Designing a minibinder for a beta-ketoacyl synthase domain

The target is the N-terminal domain of a Burkholderiaceae beta-ketoacyl synthase: MTGETLAWARGYAIVDSCERRSMAYEQLDPEIGNGLRNADPTVWPVLDSVAALYRANRARLEPHRDHVGMIHYGSAYPKAIAQRVIADMSRNGRVSPAAFINANAGAALSICCTRFGFRGPTMNLTMPAASARTLVDVLAARWLGQGSARYLILVAADFEAAADIRVTGTLIRRLDLG

The starting binder is: MKFKEIKLDNGSRVLYSDSPDMFVVLEGNPEDPDYDFLHFFFVRDGKLLYSFTVKRKNAEEVLEVVS

Co-folded model of the target and the binder:
């Protein structure tokens, strides 16, 4: 069963996909990674995967950036820092600005949308990818069906071991019914 | 519910309640809804259950789906 067959059953067509793993900041294309040396390491492989999909599909995506959306999900985010910030806020009513900036699970999503000019609908969700799949498929089908997205980039990012991340990026579009 | 606000150095704002079971970070460009983001953090007993991020323009729709 091919990826296109599975996408048909889910109500969308897979255009392209890529995988990335944990990476060093220096492995990012400098144009794409500028200013992100101090970002959380979970950001880098997500950004790299979206850049790879955009570059390979520039002709499809660039004219339609007003309708390119993103769904980023999975367990690979700065969880320990986020939990510490939440605990401090709950206990003391205070938050460290620096710690909070580093705790933001949605940073990779917002960076990608801003850097690539994606104006379509977006969501990040910090559930493990397997747990999030039904919700992700529902939103993807809705946004493609409504036409608020012409294309979506789905990015699943999970830890396979403590600091070892697997990122799967998938570019999808609406099935043509016509 | 009453929300408190903390302004961060980068212009973002954190909104949270007196007894937080949720708080929200407003981040991005408030004058361009395509790049104005809401980051929600759901909490129970001082522990993060999950979080999600949406563009402000899509927040109501996504909250209806996930709730």
């Amino acid at each position: 069963m091919t990826g296109e067959t599975l996408a048909w059953a889910r109500g969308y067509a897979i255009v392209d996909s890529c995988e990335r793993r944990s990476m060093a900041y220096e492995q990012l294309d400098p144009e794409i990674g500028n200013g992100l040396r101090n970002a959380d390491p979970t950001v880098w492989p997500v950004l790299d995967s979206v850049a790879a999909l955009y570059r390979a599909n520039r002709a499809r995506l660039e004219p339609h950036r007003d309708h390119v959306g993103m769904i980023h999900y999975g367990s690979a985010y700065p969880k320990a820092i986020a939990q510490r910030v939440i605990a401090d806020m709950s206990r003391n009513g205070r938050v460290s600005p620096a710690a909070f900036i580093n705790a933001n699970a949605g940073a990779a999503l917002s960076i990608c949308c801003t850097r690539f000019g994606f104006r379509g609908p977006t969501m990040n969700l910090t559930m493990p990818a397997a747990s999030a799949r039904t919700l992700v498929d529902v939103l993807a089908a809705r946004w493609l069906g409504q036409g608020s997205a012409r294309y979506l980039i789905l990015v699943a990012a999970d830890f396979e071991a403590a600091a070892d991340i697997r990122v799967t990026g998938t570019l999808i579009r609406r099935l043509d019914l016509g | 519910m009453k929300f408190k606000e903390i302004k961060l150095d980068n212009g973002s704002r954190v909104l949270y309640s007196d007894s937080p079971d949720m708080f929200v970070v407003l981040e991005g460009n408030p004058e361009d809804p395509d790049y104005d983001f809401l980051h929600f953090f759901f909490v129970r007993d001082g522990k993060l259950l999950y979080s999600f991020t949406v563009k402000r323009k899509n927040a109501e729709e996504v909250l209806e789906v996930v709730s």

All structures and binding effects described here are computed, and none is measured.

Problem: The starting binder has no reliable pose, so its contacts are unknown. How does F23→V + K57→P, in a loop and the helix, fare?

Solution: This variant is expected to be a weaker binder and also lacks a reliable pose, leaving the cause unclear. The starting design remains the current lead.

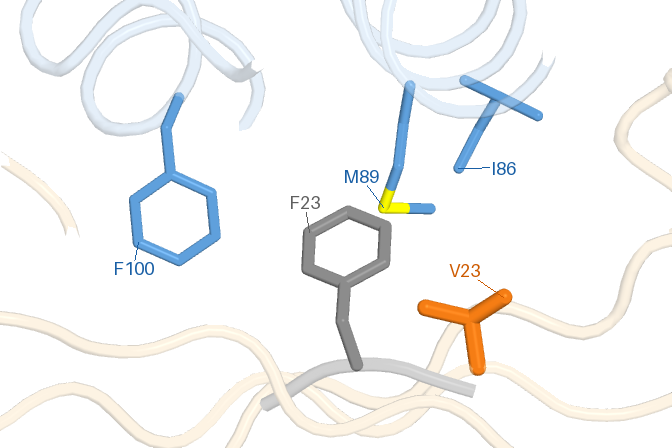
F23→V near target I86, M89 and F100, with old side chains gray, new ones orange and target residues blue. Only one of the repeated predictions is pictured each time, with dashes for its possible hydrogen bonds; the text goes by what most predictions agree on, which may be fewer bonds.

Problem: What about V25→A + S51→T, in a loop and a strand of that same binder?

Solution: The variant is expected to be a stronger binder and becomes the current lead. A25 touches target F100, while T51 hydrogen-bonds to target T126, partly backbone to backbone. Threonine favors strands and may steady this pairing, though either substitution could be responsible.

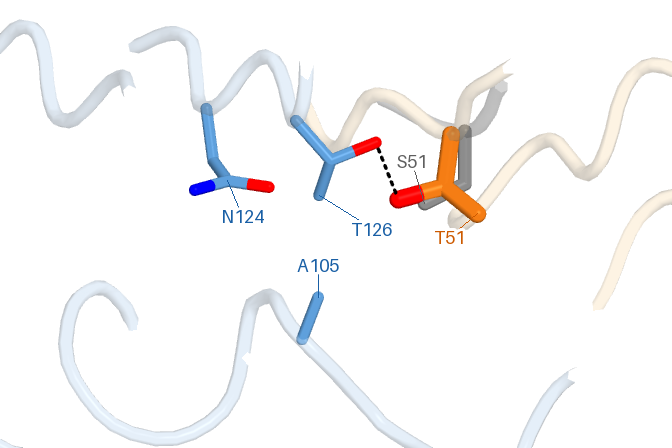
S51→T beside target A105, N124 and T126.

Problem: Binder loop residue M22 has no consistent contact, and strand residue H39 hydrogen-bonds to target N104. What does M22→V + H39→L do?

Solution: Predicted binding is about the same, so the current lead stays. V22 finds no steady partner. L39 rests against target F100 and N104, perhaps offsetting the lost hydrogen bond with nonpolar contact.

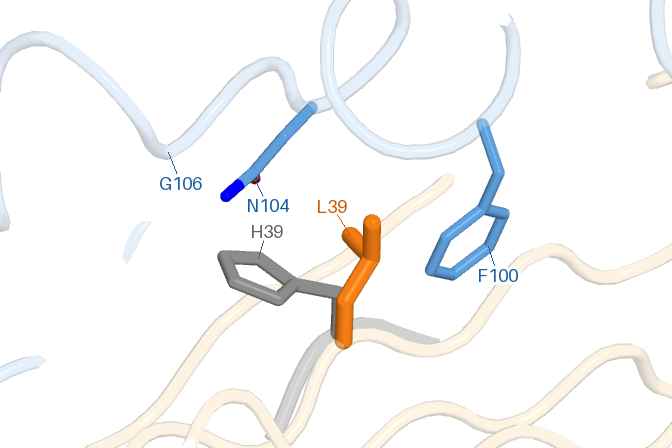
H39→L beside target F100, N104 and G106.

Problem: In one binder strand, T51 bonds to target T126, while K55 bonds to the backbone of target F118 and G120 and to T122. What follows from T51→Y + K55→T?

Solution: A much weaker binder is expected, and the variant is dropped. No reliable pose remains. Tyrosine may crowd the strand pairing, and threonine probably lacks lysine's reach.

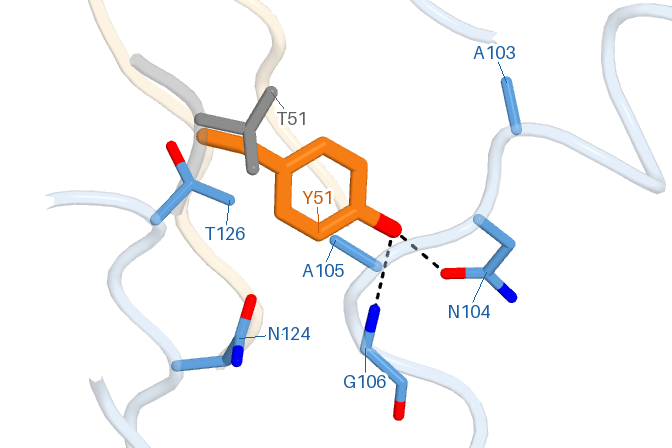
T51→Y near target N104, N124 and T126.

Problem: Binder strand residues L8 and K47 touch target P97 and graze target Q83, respectively. How does L8→W + K47→E compare?

Solution: It is expected to bind about equally well and is not kept. W8 bonds to the target's V95 backbone and covers S96, P97 and F100, while E47 grazes target K79 and Q83. Binder N58 and E61 lose contacts, possibly cancelling any gain.

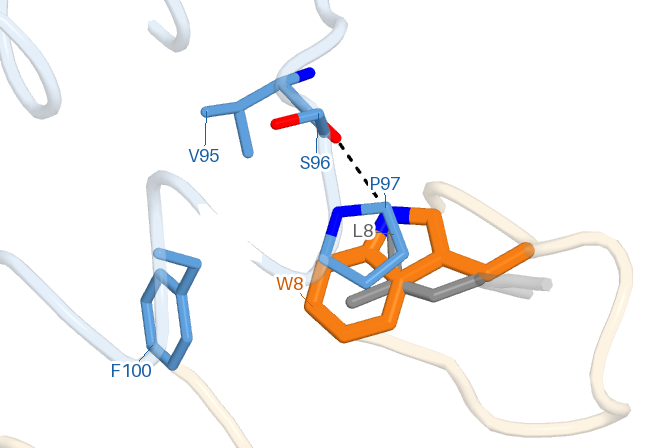
L8→W beside target V95, S96, P97 and F100.

Problem: Binder loop residue F23 lies against target I86 and M89, and helix residue E61 touches target R142 and hydrogen-bonds to W143 and Q146. What is the effect of F23→L + E61→W?

Solution: The result is expected to be a weaker binder and is discarded. Its pose is uncertain. Leucine offers less nonpolar surface, and tryptophan cannot accept glutamate's hydrogen bonds, so either could contribute.

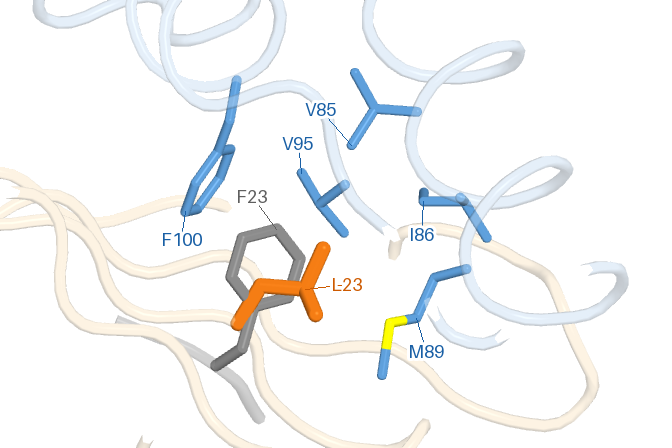
F23→L near target I86, M89 and F100.

Problem: Binder loop residue Y35 covers target C113, T114, G117 and R119, and helix residue V66 meets target L135. How does Y35→L + V66→I fare?

Solution: Expect a weaker binder, leaving the current lead in place. The variant has no dependable pose. Leucine may cover this patch less well than a flat ring, though I66 could share the blame.

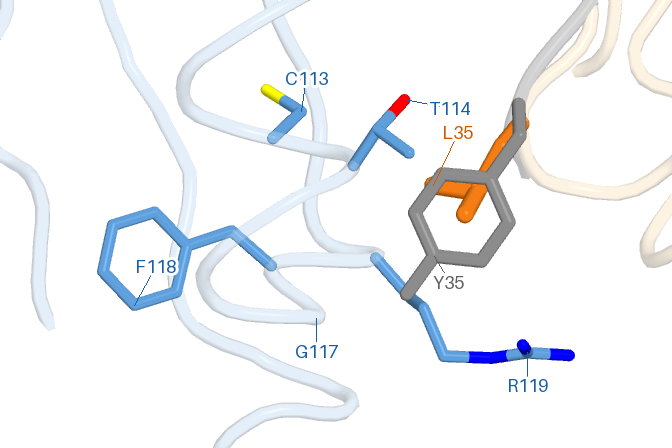
Y35→L near target C113, T114, G117 and R119.

Problem: Binder loop residue D32 forms a salt bridge with target R119, and strand residue K47 grazes target Q83. What does D32→Q + K47→S do?

Solution: This variant is expected to be a weaker binder and is set aside. It cannot be placed confidently. Neutral glutamine cannot form the salt bridge, a plausible cause given how little K47 touches.

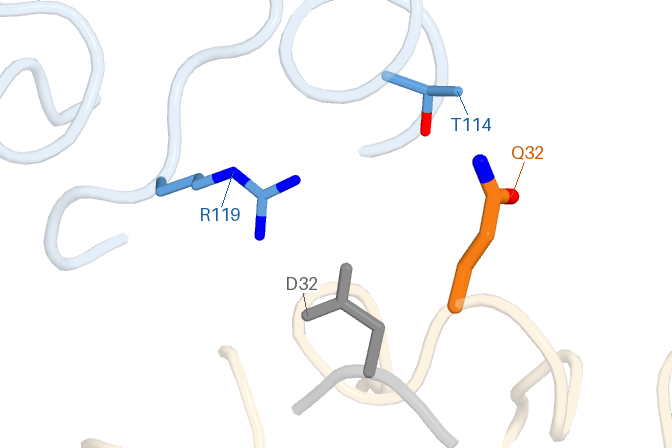
D32→Q near target T114 and R119.

Problem: Binder strand residues H39 and F52 contact target N104 and L125, respectively. What happens with H39→L + F52→V?

Solution: A stronger binder is expected, and both substitutions enter the current lead. L39 again meets target F100 and N104, while V52 only brushes target M123, N124 and L125. Valine's preference for strands may help, but the contacts do not explain why L39 fares better here than alongside V22.

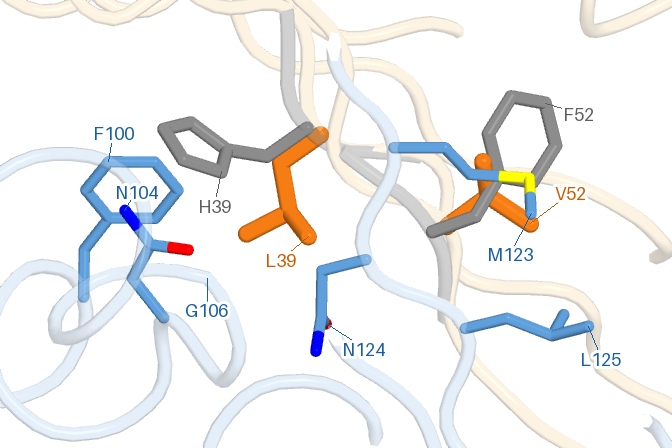
H39→L + F52→V beside target F100, N104, M123 and L125.

Problem: Binder loop residues F3 and L26 have no consistent target contacts. How does F3→L + L26→P compare?

Solution: It is expected to be a much stronger binder and becomes the current lead. The pose shifts. L3 nestles against target M89, V95 and F100, while P26 meets target A107 and I111 and bonds through its backbone to S110. Binder M1 now pairs with the target's V95 backbone, and binder Y16 and F23 leave M89. Anchoring the N-terminus and stiffening the loop may both help.

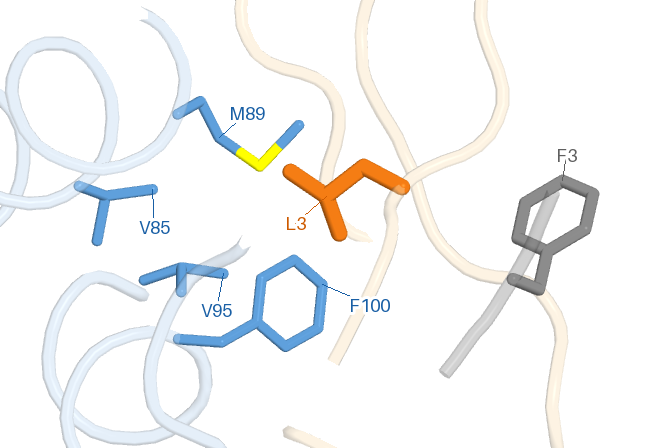
F3→L beside target M89, V95 and F100, with the old binder overlaid on the new pose.

Problem: Binder loop residue E27 touches target I111 and T114 and forms a salt bridge with R115, while strand residue Y50 rests on target L125 and M127. What follows from E27→L + Y50→F?

Solution: The variant is expected to be a much weaker binder and is not kept. F50 retains tyrosine's partners, but L27 touches only target N104, and binder M1 loses target V95 and P97. Removing the charge that holds the loop is the likelier cause.

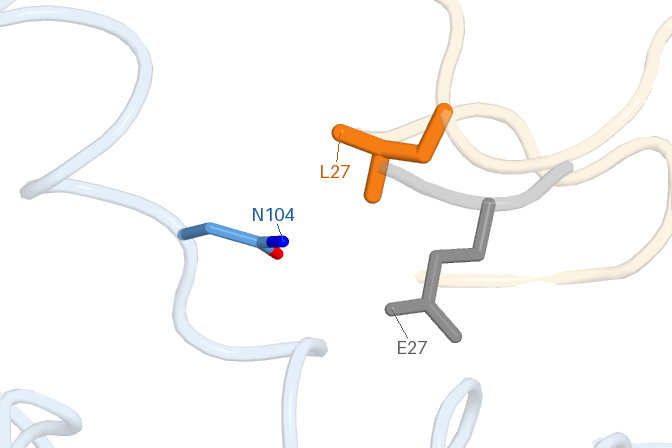
E27→L near target N104, with the old binder overlaid on the new pose.

Problem: Binder loop residue A25 brushes target N104 and S110, and strand residue L39 contacts target F100 and N104. What about A25→V + L39→I?

Solution: Expect a much weaker binder, so the current lead stands. V25 meets target F100, I39 keeps only N104, and binder M1 loses its hold on V95 and P97. Branching close to the backbone may fit poorly at either position.

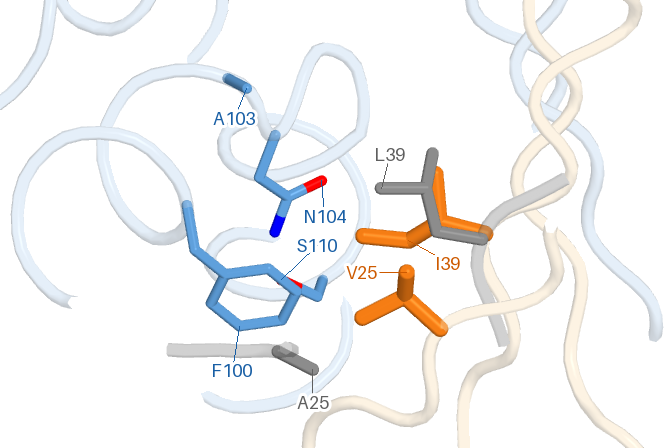
A25→V + L39→I near target F100, A103, N104 and S110.

Problem: In the binder's loops, V24 contacts target F100, I101 and N104, and Y35 contacts target C113, T114 and R119. How does V24→A + Y35→E fare?

Solution: This is expected to be a weaker binder and is dropped. A24 has no steady contact, E35 touches only target R119, and binder D34 loses its salt bridge to that arginine. Both smaller side chains probably leave target surface uncovered.

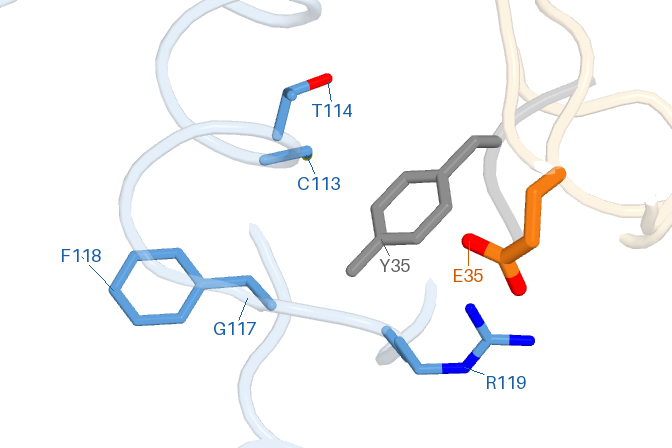
Y35→E beside target C113, T114 and R119.

Problem: Binder strand residue L39 sits against target F100 and N104, while strand residue V54 grazes target T122. What does L39→I + V54→I do?

Solution: A much weaker binder is expected, and neither substitution is kept. The pose shifts and I54 reaches target M123, but I39 again misses F100, and binder M1 loses target V95 and P97. The repetition suggests that position 39 prefers leucine's shape, though I39 is never tested alone.

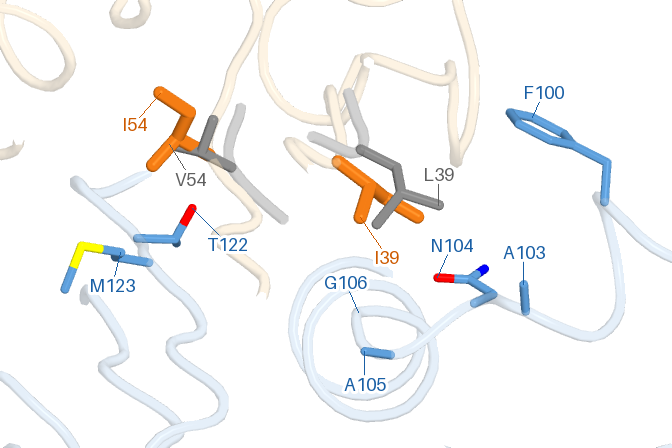
L39→I + V54→I near target F100, N104, T122 and M123.

Problem: Binder strand residue Y50 covers target L125 and M127, and helix residue N58 touches target P121 and bonds to the T122 backbone. What is the effect of Y50→G + N58→Q?

Solution: The variant is expected to be a much weaker binder and is discarded. In a shifted pose, G50 just grazes target T126, Q58 keeps P121 without the hydrogen bond, and binder M1 leaves target V95 and P97. Glycine removes the ring and may loosen the strand, while glutamine may be too long for the bond.

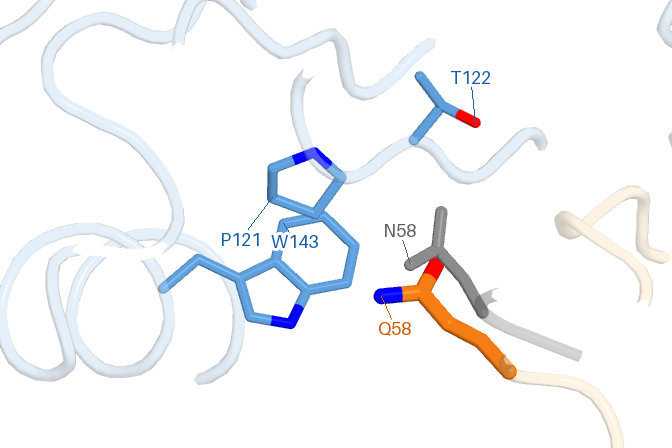
N58→Q beside target P121, T122 and W143.

The best design carries F3→L + V25→A + L26→P + H39→L + S51→T + F52→V. It has a confidently modelled interface and is expected to be a much stronger binder than the start.

Its sequence is: MKLKEIKLDNGSRVLYSDSPDMFVAPEGNPEDPDYDFLLFFFVRDGKLLYTVTVKRKNAEEVLEVVS

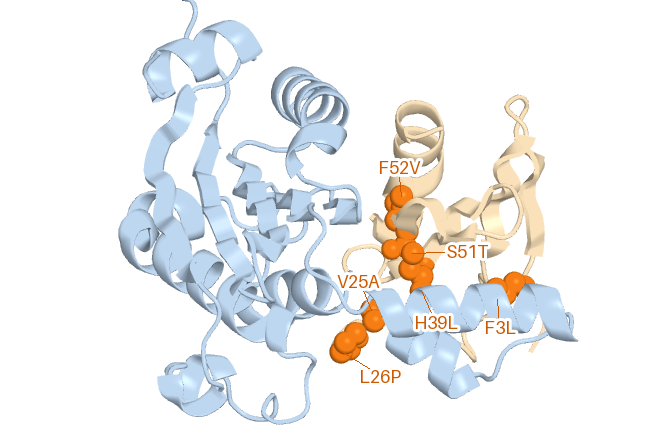
The final complex, with the target pale blue, the binder pale orange and substituted side chains as orange spheres.

The predictions favor nonpolar binder side chains around target F100, supplied by M1, L3, V24 and L39, with P26 against target A107 and I111. They favor a binder strand in which T51 and T53 pair with target T126 and N124, and K55 reaches the backbone of target F118 and G120. Acidic binder residues suit the target's arginines: E27 for R115, D32 and D34 for R119, and E61 for R142. Binder rings at 35 and 50 cover target C113 and T114, and L125 and M127, respectively.

Because substitutions come in pairs, individual effects remain inferences. The predictions nonetheless argue against removing those charges or rings, shrinking binder V24, placing isoleucine at 39 or a bulky residue at 51, and dislodging the binder's N-terminus from target V95.